Mutations in a nanobody against a Chloroflexota cupin domain-containing protein

The target is a cupin domain-containing protein from Chloroflexota.

Target sequence: MLRRLDPERELVTFDGSRIVEVLGRVATDNAAMSVARIVMPAGRGQPLRRNRFHEVLIVVEGSCEVALPTGTLVLRPNDVLELPALTLYAECGGANGCVAWAICTPAFSRDLVEFLA

Starting nanobody, the initial template (both chains are numbered sequentially): QVQLQESGGGLVQAGGSLTLSCAVSGLEAEYYQMGWFRQAPGKEREFVAAIGLFSSRTYYTDSVKGRFTISRDNAKNTVFLQMNSLKPEDTAVYYCAAARSFSPLYYDREDAYNYWGQGTQVTVSS

Backbone model:
């Protein structure tokens, strides 16, 4: 089944990130996995969190900075970051923002996210 | 209830040293970007220093580099500002602040910080 971005499904988070789910619990009633496109504004991000899902983050444009207990990573186009469940992290768009895809297994749900900050 | 409580201010001679403390309750300081700002009489509050999540990086305004050191003791949930070689122009009320969001590009902007202490007075006499 071909999935396309639907601007009418766009969510905007408090940090200004724009998120469109193309596959997952809301878009396709799929609990096994989700795929979403995230556009992060420059220098803005969400608080420190950990999730009860495995996340794969794929940067396609700009850059993303990710803070982990073990250090900070800068993700560039074509970088793939794997975040196993319960990993503590925070991320933000780099100086020119970031366009990325997030793949979650099981599918993203707000109930699976714990903010520590 | 989140509280940031500064202490350690006072009167000190030029060239002297002070250590400011920011006791944090209601949040884990390690999980926040923490900052120090200061406000001299008749001036706007200005950035002094910040320390990132997990103590990943420190930042300083140019006028205090080499003289001030920010640090965090996670066991005590306390942030410190060590101030050495103090000058009369360092006289100000010093405020501790915490930023909920990860915003390393905006470490020096007041609007990046969500929680603020009440401040502690530092007076440097010549």
């Amino acid at each position: 089944m071909l999935r396309r971005l639907d601007p009418e499904r766009e969510l905007v988070t408090f940090d200004g990130s724009r998120i469109v789910e193309v596959l997952g619990r809301v878009a396709t009633d799929n609990a096994a996995m989700s795929v979403a496109r995230i556009v992060m504004p420059a220098g803005r991000g969400q608080p420190l969190r950990r999730n009860r899902f495995h996340e794969v983050l794929i940067v396609v444009e700009g850059s993303c900075e990710v803070a982990l207990p073990t250090g900070t990573l800068v993700l560039r186009p074509n970088d793939v970051l794997e975040l196993p469940a319960l990993t503590l992290y925070a991320e933000c768009g780099g100086a020119n923002g970031c366009v990325a895809w997030a793949i979650c297994t099981p599918a993203f749900s707000r109930d699976l996210v714990e903010f520590l900050a | 209830q989140v509280q940031l409580q500064e202490s350690g201010g006072g009167l000190v001679q030029a060239g002297g040293s002070l250590t400011l403390s920011c006791a944090v309750s209601g949040l884990e300081a390690e999980y926040y970007q923490m900052g120090w700002f200061r406000q001299a009489p008749g001036k706007e509050r200005e950035f002094v220093a910040a320390i990132g999540l997990f103590s990943s990086r420190t930042y300083y305004t140019d006028s205090v580099k080499g003289r001030f050191t920010i640090s965090r003791d996670n066991a005590k949930n306390t942030v410190f500002l060590q101030m050495n070689s103090l000058k009369p122009e360092d006289t100000a009320v010093y405020y501790c602040a915490a930023a909920r969001s990860f915003s390393p590009l905006y470490y020096d902007r007041e609007d990046a910080y969500n929680y603020w202490g009440q401040g502690t007075q530092v007076t440097v006499s010549s």

All structures and effects on binding are a prediction model's estimates, presumably reasonable but not measured.

The first design carries L53P, R109D and N114D, and its predicted affinity falls sharply. In CDR2, P53 keeps leucine's contact with target L48 and adds A67. In CDR3, D109 removes a positive charge near target R44, while position 114 remains off the interface. Binder Y106 loses its hydrogen bond to the target's A42 backbone, which may outweigh any relief of repulsion.

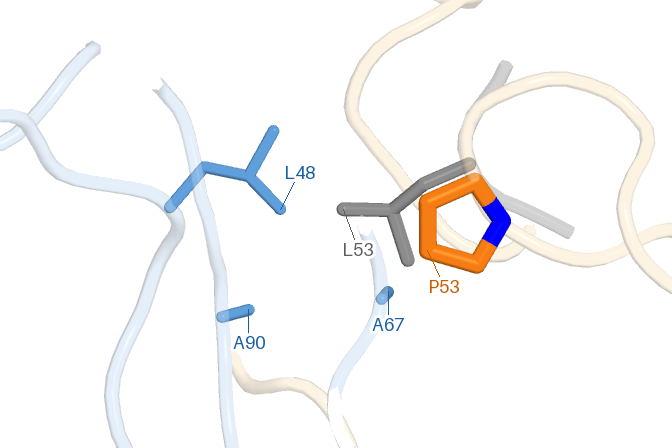
L53P near target L48, A67 and A90, with the old side chain gray, the new one orange and the target blue. In every panel, a dashed line is a polar contact in that particular model; some don't hold up in repeat predictions, and the text doesn't count them.

With L53Y, R100K and S103R, the nanobody is predicted to bind far worse. In the template, R100 lies against target P47 and A117 and hydrogen-bonds to the A117 backbone, while S103 only grazes G43. The mutant cannot be placed reliably, so the cause is unclear.

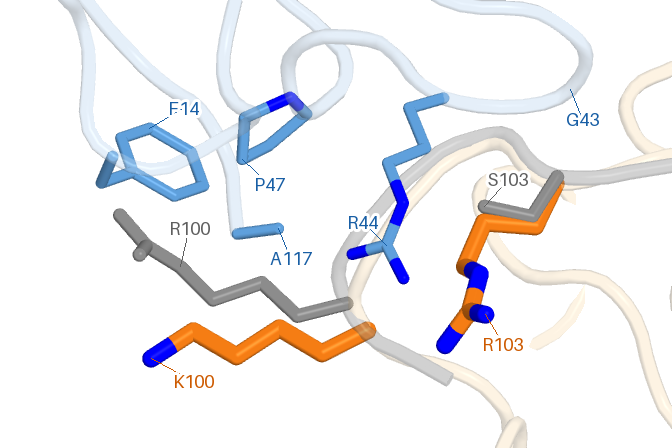
R100K and S103R with target G43, R44, P47 and A117.

Together, S101Y, F102M and Y106W are predicted to be neutral, and the template is retained. Y101 rests on target P47, which serine only brushed. M102 keeps most of phenylalanine's contacts with the target strands at E65–A67 and A90–C92, as suits a large nonpolar side chain. W106 loses the A42 hydrogen bond and the R44 contact, so gains and losses may cancel.

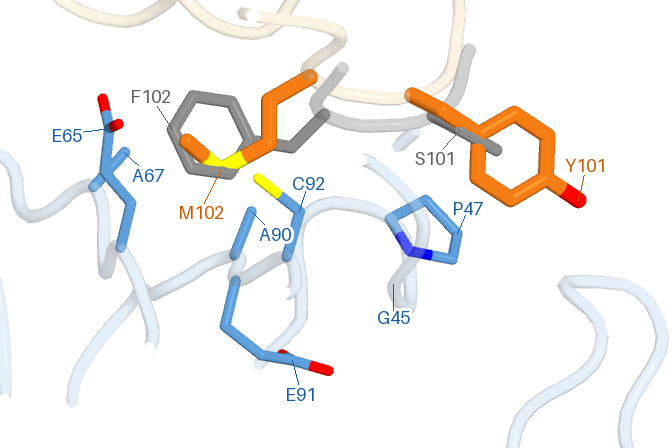
F102M and S101Y with target P47, E65, A67 and A90–C92.

The combination of L53Y, R100P and L105I ranks far worse. Y53 additionally reaches target A90, and I105 extends from G43 to A42 and A95. However, P100 cannot donate a hydrogen bond and loses target A117, and binder Y106 loses its bond to A42. These losses plausibly outweigh the added packing.

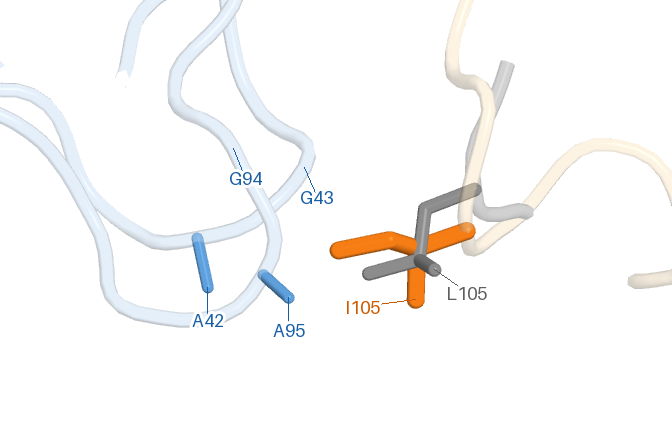
L105I beside target A42, G43 and A95.

For L53P, S101F and F102Y, predicted affinity decreases greatly. F101 settles against target F14, Q46 and P47, and Y102 hydrogen-bonds to E65 and the G45 backbone. Yet P53 leaves target L48 and binder R100 releases A117, suggesting that the new bonds do not compensate for lost contacts elsewhere.

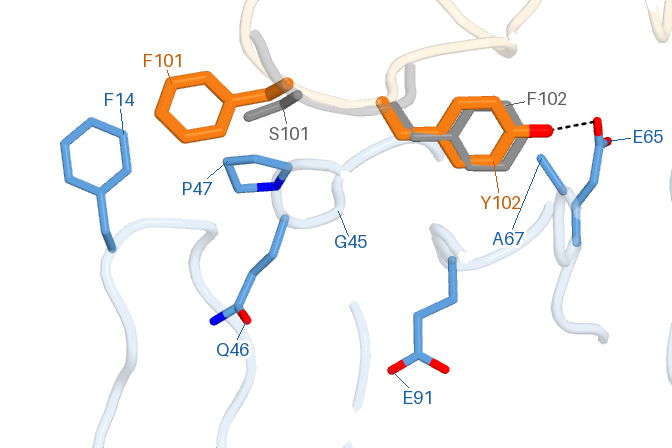
F102Y and S101F with target F14, G45, P47 and E65.

S56N, F102L and L105K are jointly predicted to be strongly deleterious, and no dependable binding mode emerges. S56 only skims target T72 in the template. Shrinking F102 and adding a charge where L105 meets target G43 are both plausible costs.

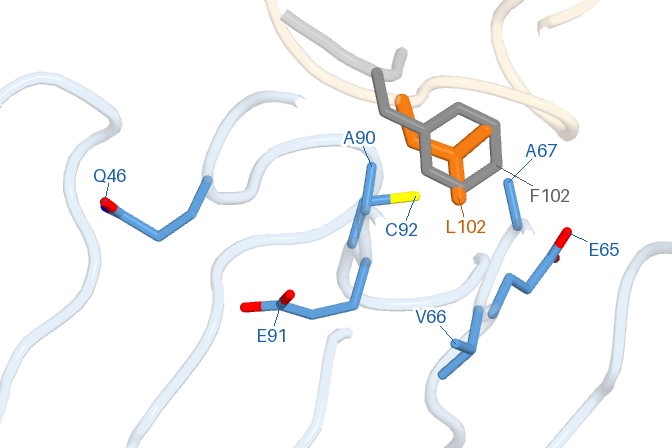
F102L with target E65–A67 and A90–C92.

A design with S56P, S101A and L105F ranks worse. P56 loses the marginal contact with target T72, A101 meets Q46, and F105 spreads from G43 to E65, C92, G94 and A95. The interface looks broader, so the contacts do not explain the decline.

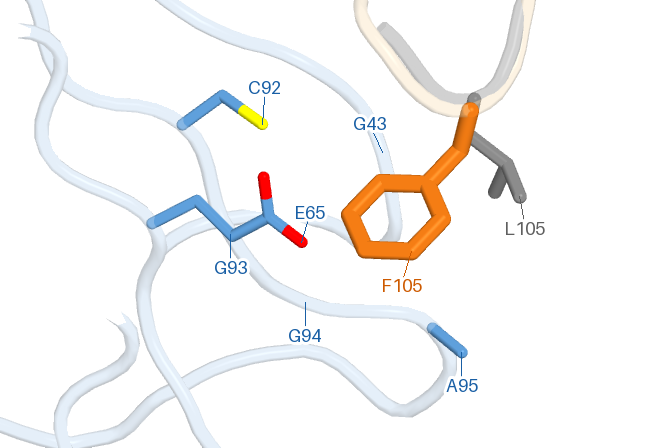
L105F with target G43, E65, C92 and A95.

Predicted affinity rises with S101Y, E110A and A112E, and this design becomes the template. Y101 lies against target F14 and P47, ring-shaped partners well suited to an aromatic side chain. E112 forms a salt bridge with target R44 where alanine made no contact, while position 110 stays off the interface. Binder L105 and Y106 also gain packing against target A42. The ring and the charge pair may both help, but neither is tested alone.

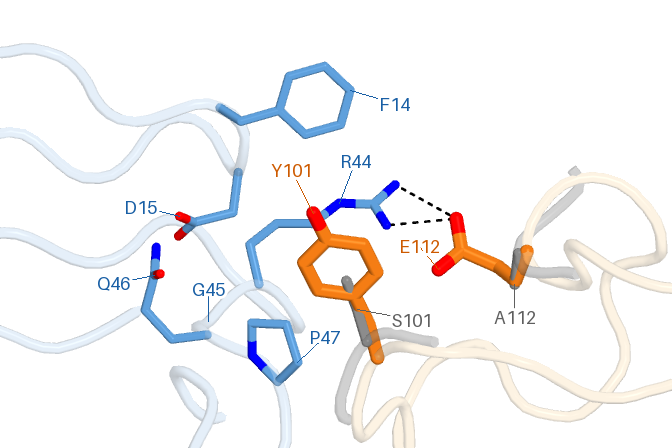
S101Y and A112E with target F14, R44 and P47.

Introducing R57Q, Y101E and F102V makes predicted affinity fall steeply. Neutral Q57 loses the salt bridge that the template's R57 makes with target E65, and E101 keeps F14 but loses P47. V102 hardly reaches the target strands, probably because it is too short to replace the ring.

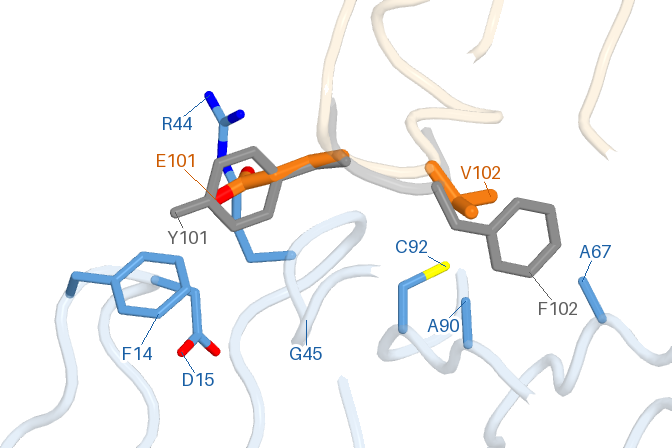
F102V and Y101E with target F14, A67, A90 and C92.

The design bearing L53I, R57K and Y101R is predicted to bind worse. I53 loses target L48 and A67, and K57 fails to keep the E65 salt bridge despite its charge. R101 trades target F14 and P47 for Q46 and brings a positive charge near R44, which is probably repulsive.

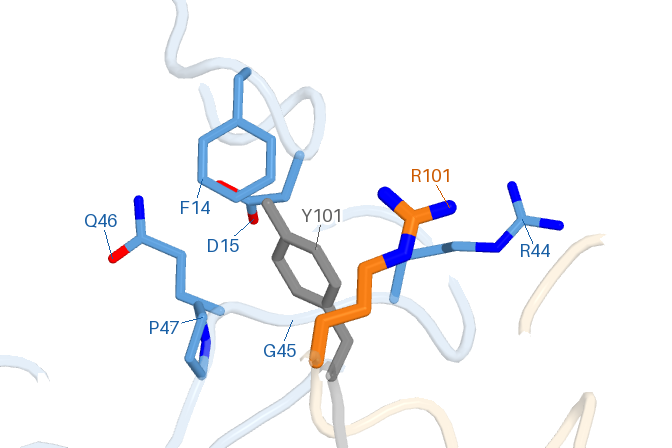
Y101R with target F14, R44, Q46 and P47.

L53M, F102Q and Y106F bring a large decrease in predicted affinity. M53 keeps target L48 but exchanges A67 for A90. Polar Q102 makes only glancing contacts where phenylalanine was closely packed. F106 still meets target G43 and R44 but loses the A42 hydrogen bond, consistent with a role for the tyrosine hydroxyl.

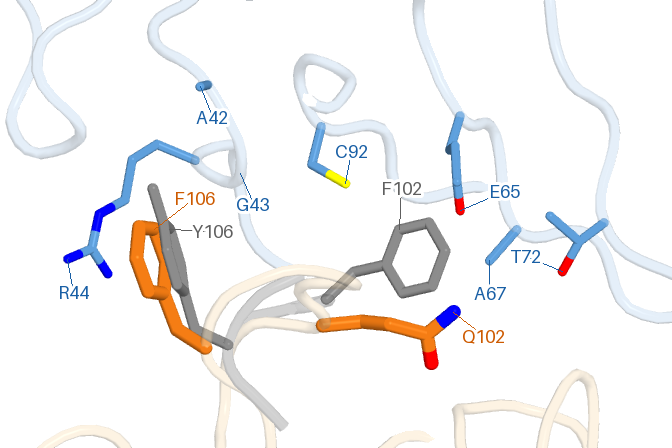
F102Q and Y106F with target A42, R44, A67 and C92.

With L53Y, F102Y and P104T, the design ranks far worse. Y53 adds target A90, and T104 retains proline's contacts with E65 and C92. Y102 hydrogen-bonds to target E65 but loses V66, A90 and E91, and binder Y106 detaches from A42. Accommodating the added hydroxyl or losing a rigid proline may shift CDR3.

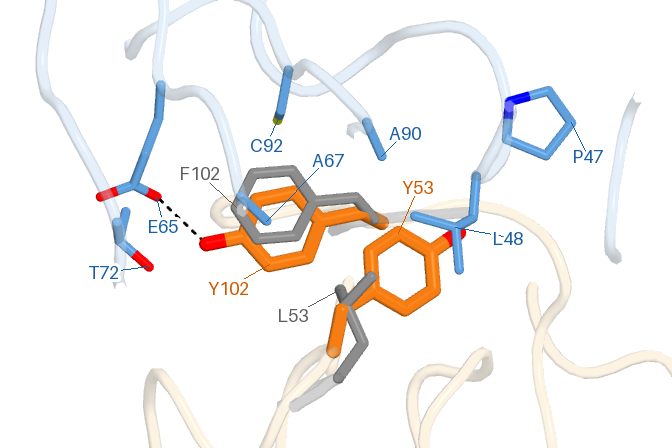
F102Y and L53Y with target L48, E65, A67 and A90.

The mutations E28N, A29S and A99S are predicted to be beneficial and are carried forward as the new template. Positions 28 and 29 in CDR1 and 99 in CDR3 make no persistent contact with the target before or after. The contacts therefore offer no explanation, although an effect on loop shape or overall charge is possible.

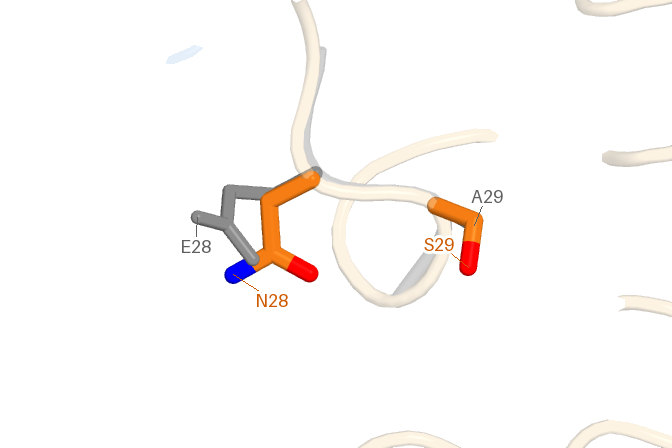
E28N and A29S, with no target residue close enough to be drawn.

Combining Y32I, F102Y and L105G gives a design predicted to bind much worse. I32 scarcely reaches target A117, against which tyrosine rested. Y102 shifts from target E65–A67 toward G45 and Q46, and G105 exchanges packing against A42, G43 and A95 for a backbone hydrogen bond to G43. Binder R100 also loses P47 and its bond to A117. Backbone bonds seem a poor substitute for these side-chain contacts.

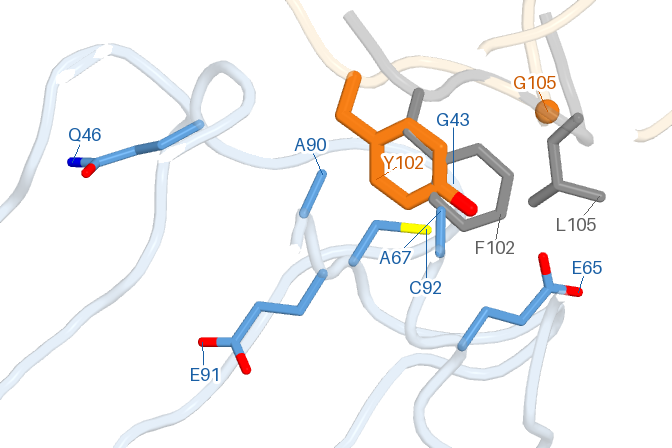
F102Y and L105G with target G43, Q46, E65 and A90–C92.

Predicted affinity decreases with R100W, Y101E and E112Y. W100 preserves contact with target P47 and A117 but not the hydrogen bond. The salt bridge to target R44 passes from position 112 to E101, which loses P47, and binder Y106 loses A42. Relocating the charge pair apparently does not make up for these losses.

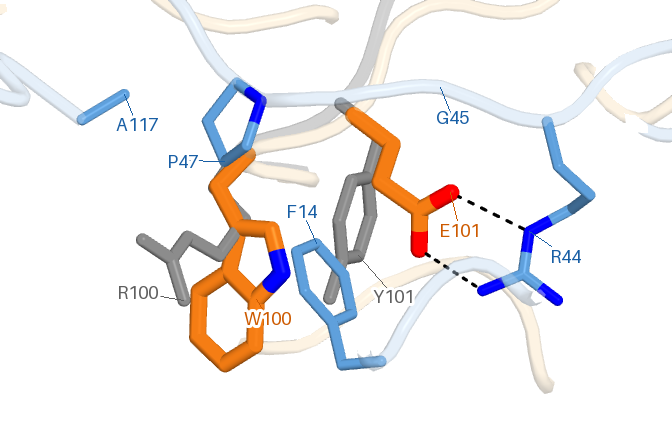
R100W and Y101E with target F14, R44, P47 and A117.

Reverting to earlier residues through N28E, Y101S and A110E yields a design that ranks worse. S101 loses target F14 and P47, binder R100 also leaves P47, and Y106 packs less well at A42. The ring may thus support its neighbors, though the two restored glutamates, both off the interface, could contribute.

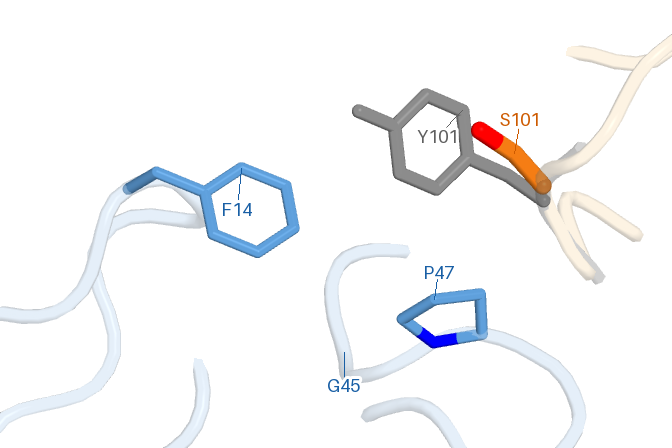
Y101S with target F14, G45 and P47.

In CDR1, S29L, E30Q and Y31F are together predicted to be deleterious. F31 keeps tyrosine's contacts with target L48 and L116, and positions 29 and 30 remain away from the target. Binder L53 loses target L48, hinting at an indirect effect on CDR2.

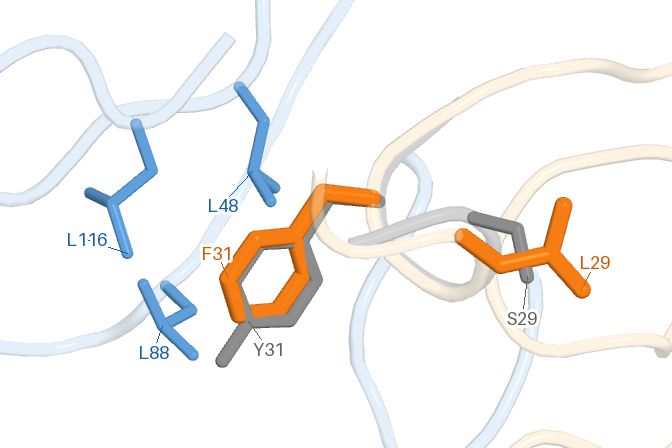
Y31F and S29L with target L48, L88 and L116.

For S29A, Y101G and A110E, predicted affinity falls. Glycine has no side chain to reach target F14 and P47, while positions 29 and 110 make no lasting contact. Binder R100 loses target P47 and L53 loses L48. This again suggests a role for the Y101 ring, but A110E accompanies both the serine and glycine replacements.

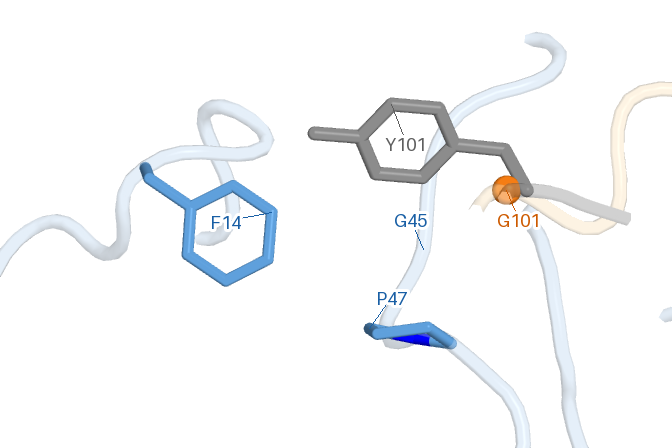
Y101G with target F14, G45 and P47.

The best design overall carries E28N, A29S, A99S, S101Y, E110A and A112E. It is predicted to bind far better than the starting nanobody, and its interface is modelled with confidence.

Final sequence: QVQLQESGGGLVQAGGSLTLSCAVSGLNSEYYQMGWFRQAPGKEREFVAAIGLFSSRTYYTDSVKGRFTISRDNAKNTVFLQMNSLKPEDTAVYYCAASRYFSPLYYDRADEYNYWGQGTQVTVSS

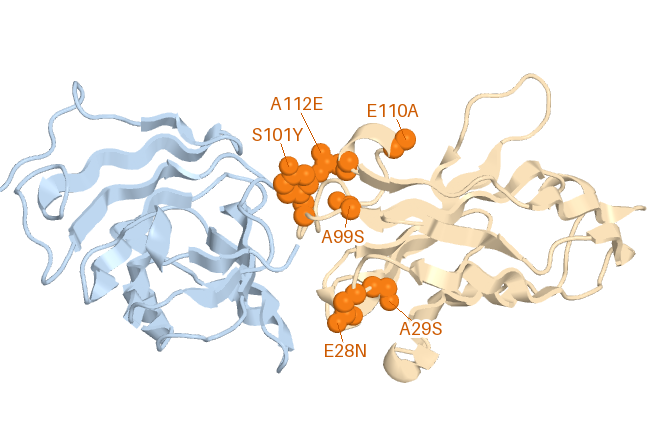
The final complex, with the target pale blue, the binder pale orange and side chains that differ from the start as orange spheres.

Against this target, the predictions favor an interface built around CDR3, with a large nonpolar side chain at binder position 102 covering the target strands at E65–A67 and A90–C92. Phenylalanine serves here and methionine appears tolerated, whereas every design with tyrosine, leucine, valine or glutamine ranks far worse. Beside it, the predictions favor tyrosine at 101 against target F14 and P47, P104 and L105 for nonpolar packing, and hydrogen bonds from R100 and Y106 to the target backbone at A117 and A42. Binder E112 and R57 supply complementary charges for target R44 and E65. Binder Y31, Y32, L53 and F54 cover the adjoining nonpolar target surface, including L48, P69, L116 and A117.

The predictions disfavor replacing L53, stripping position 101 of its ring, adding positive charge near target R44, and gaining new contacts at the expense of established ones. Because every design changes several residues at once, these preferences are inferences from combinations.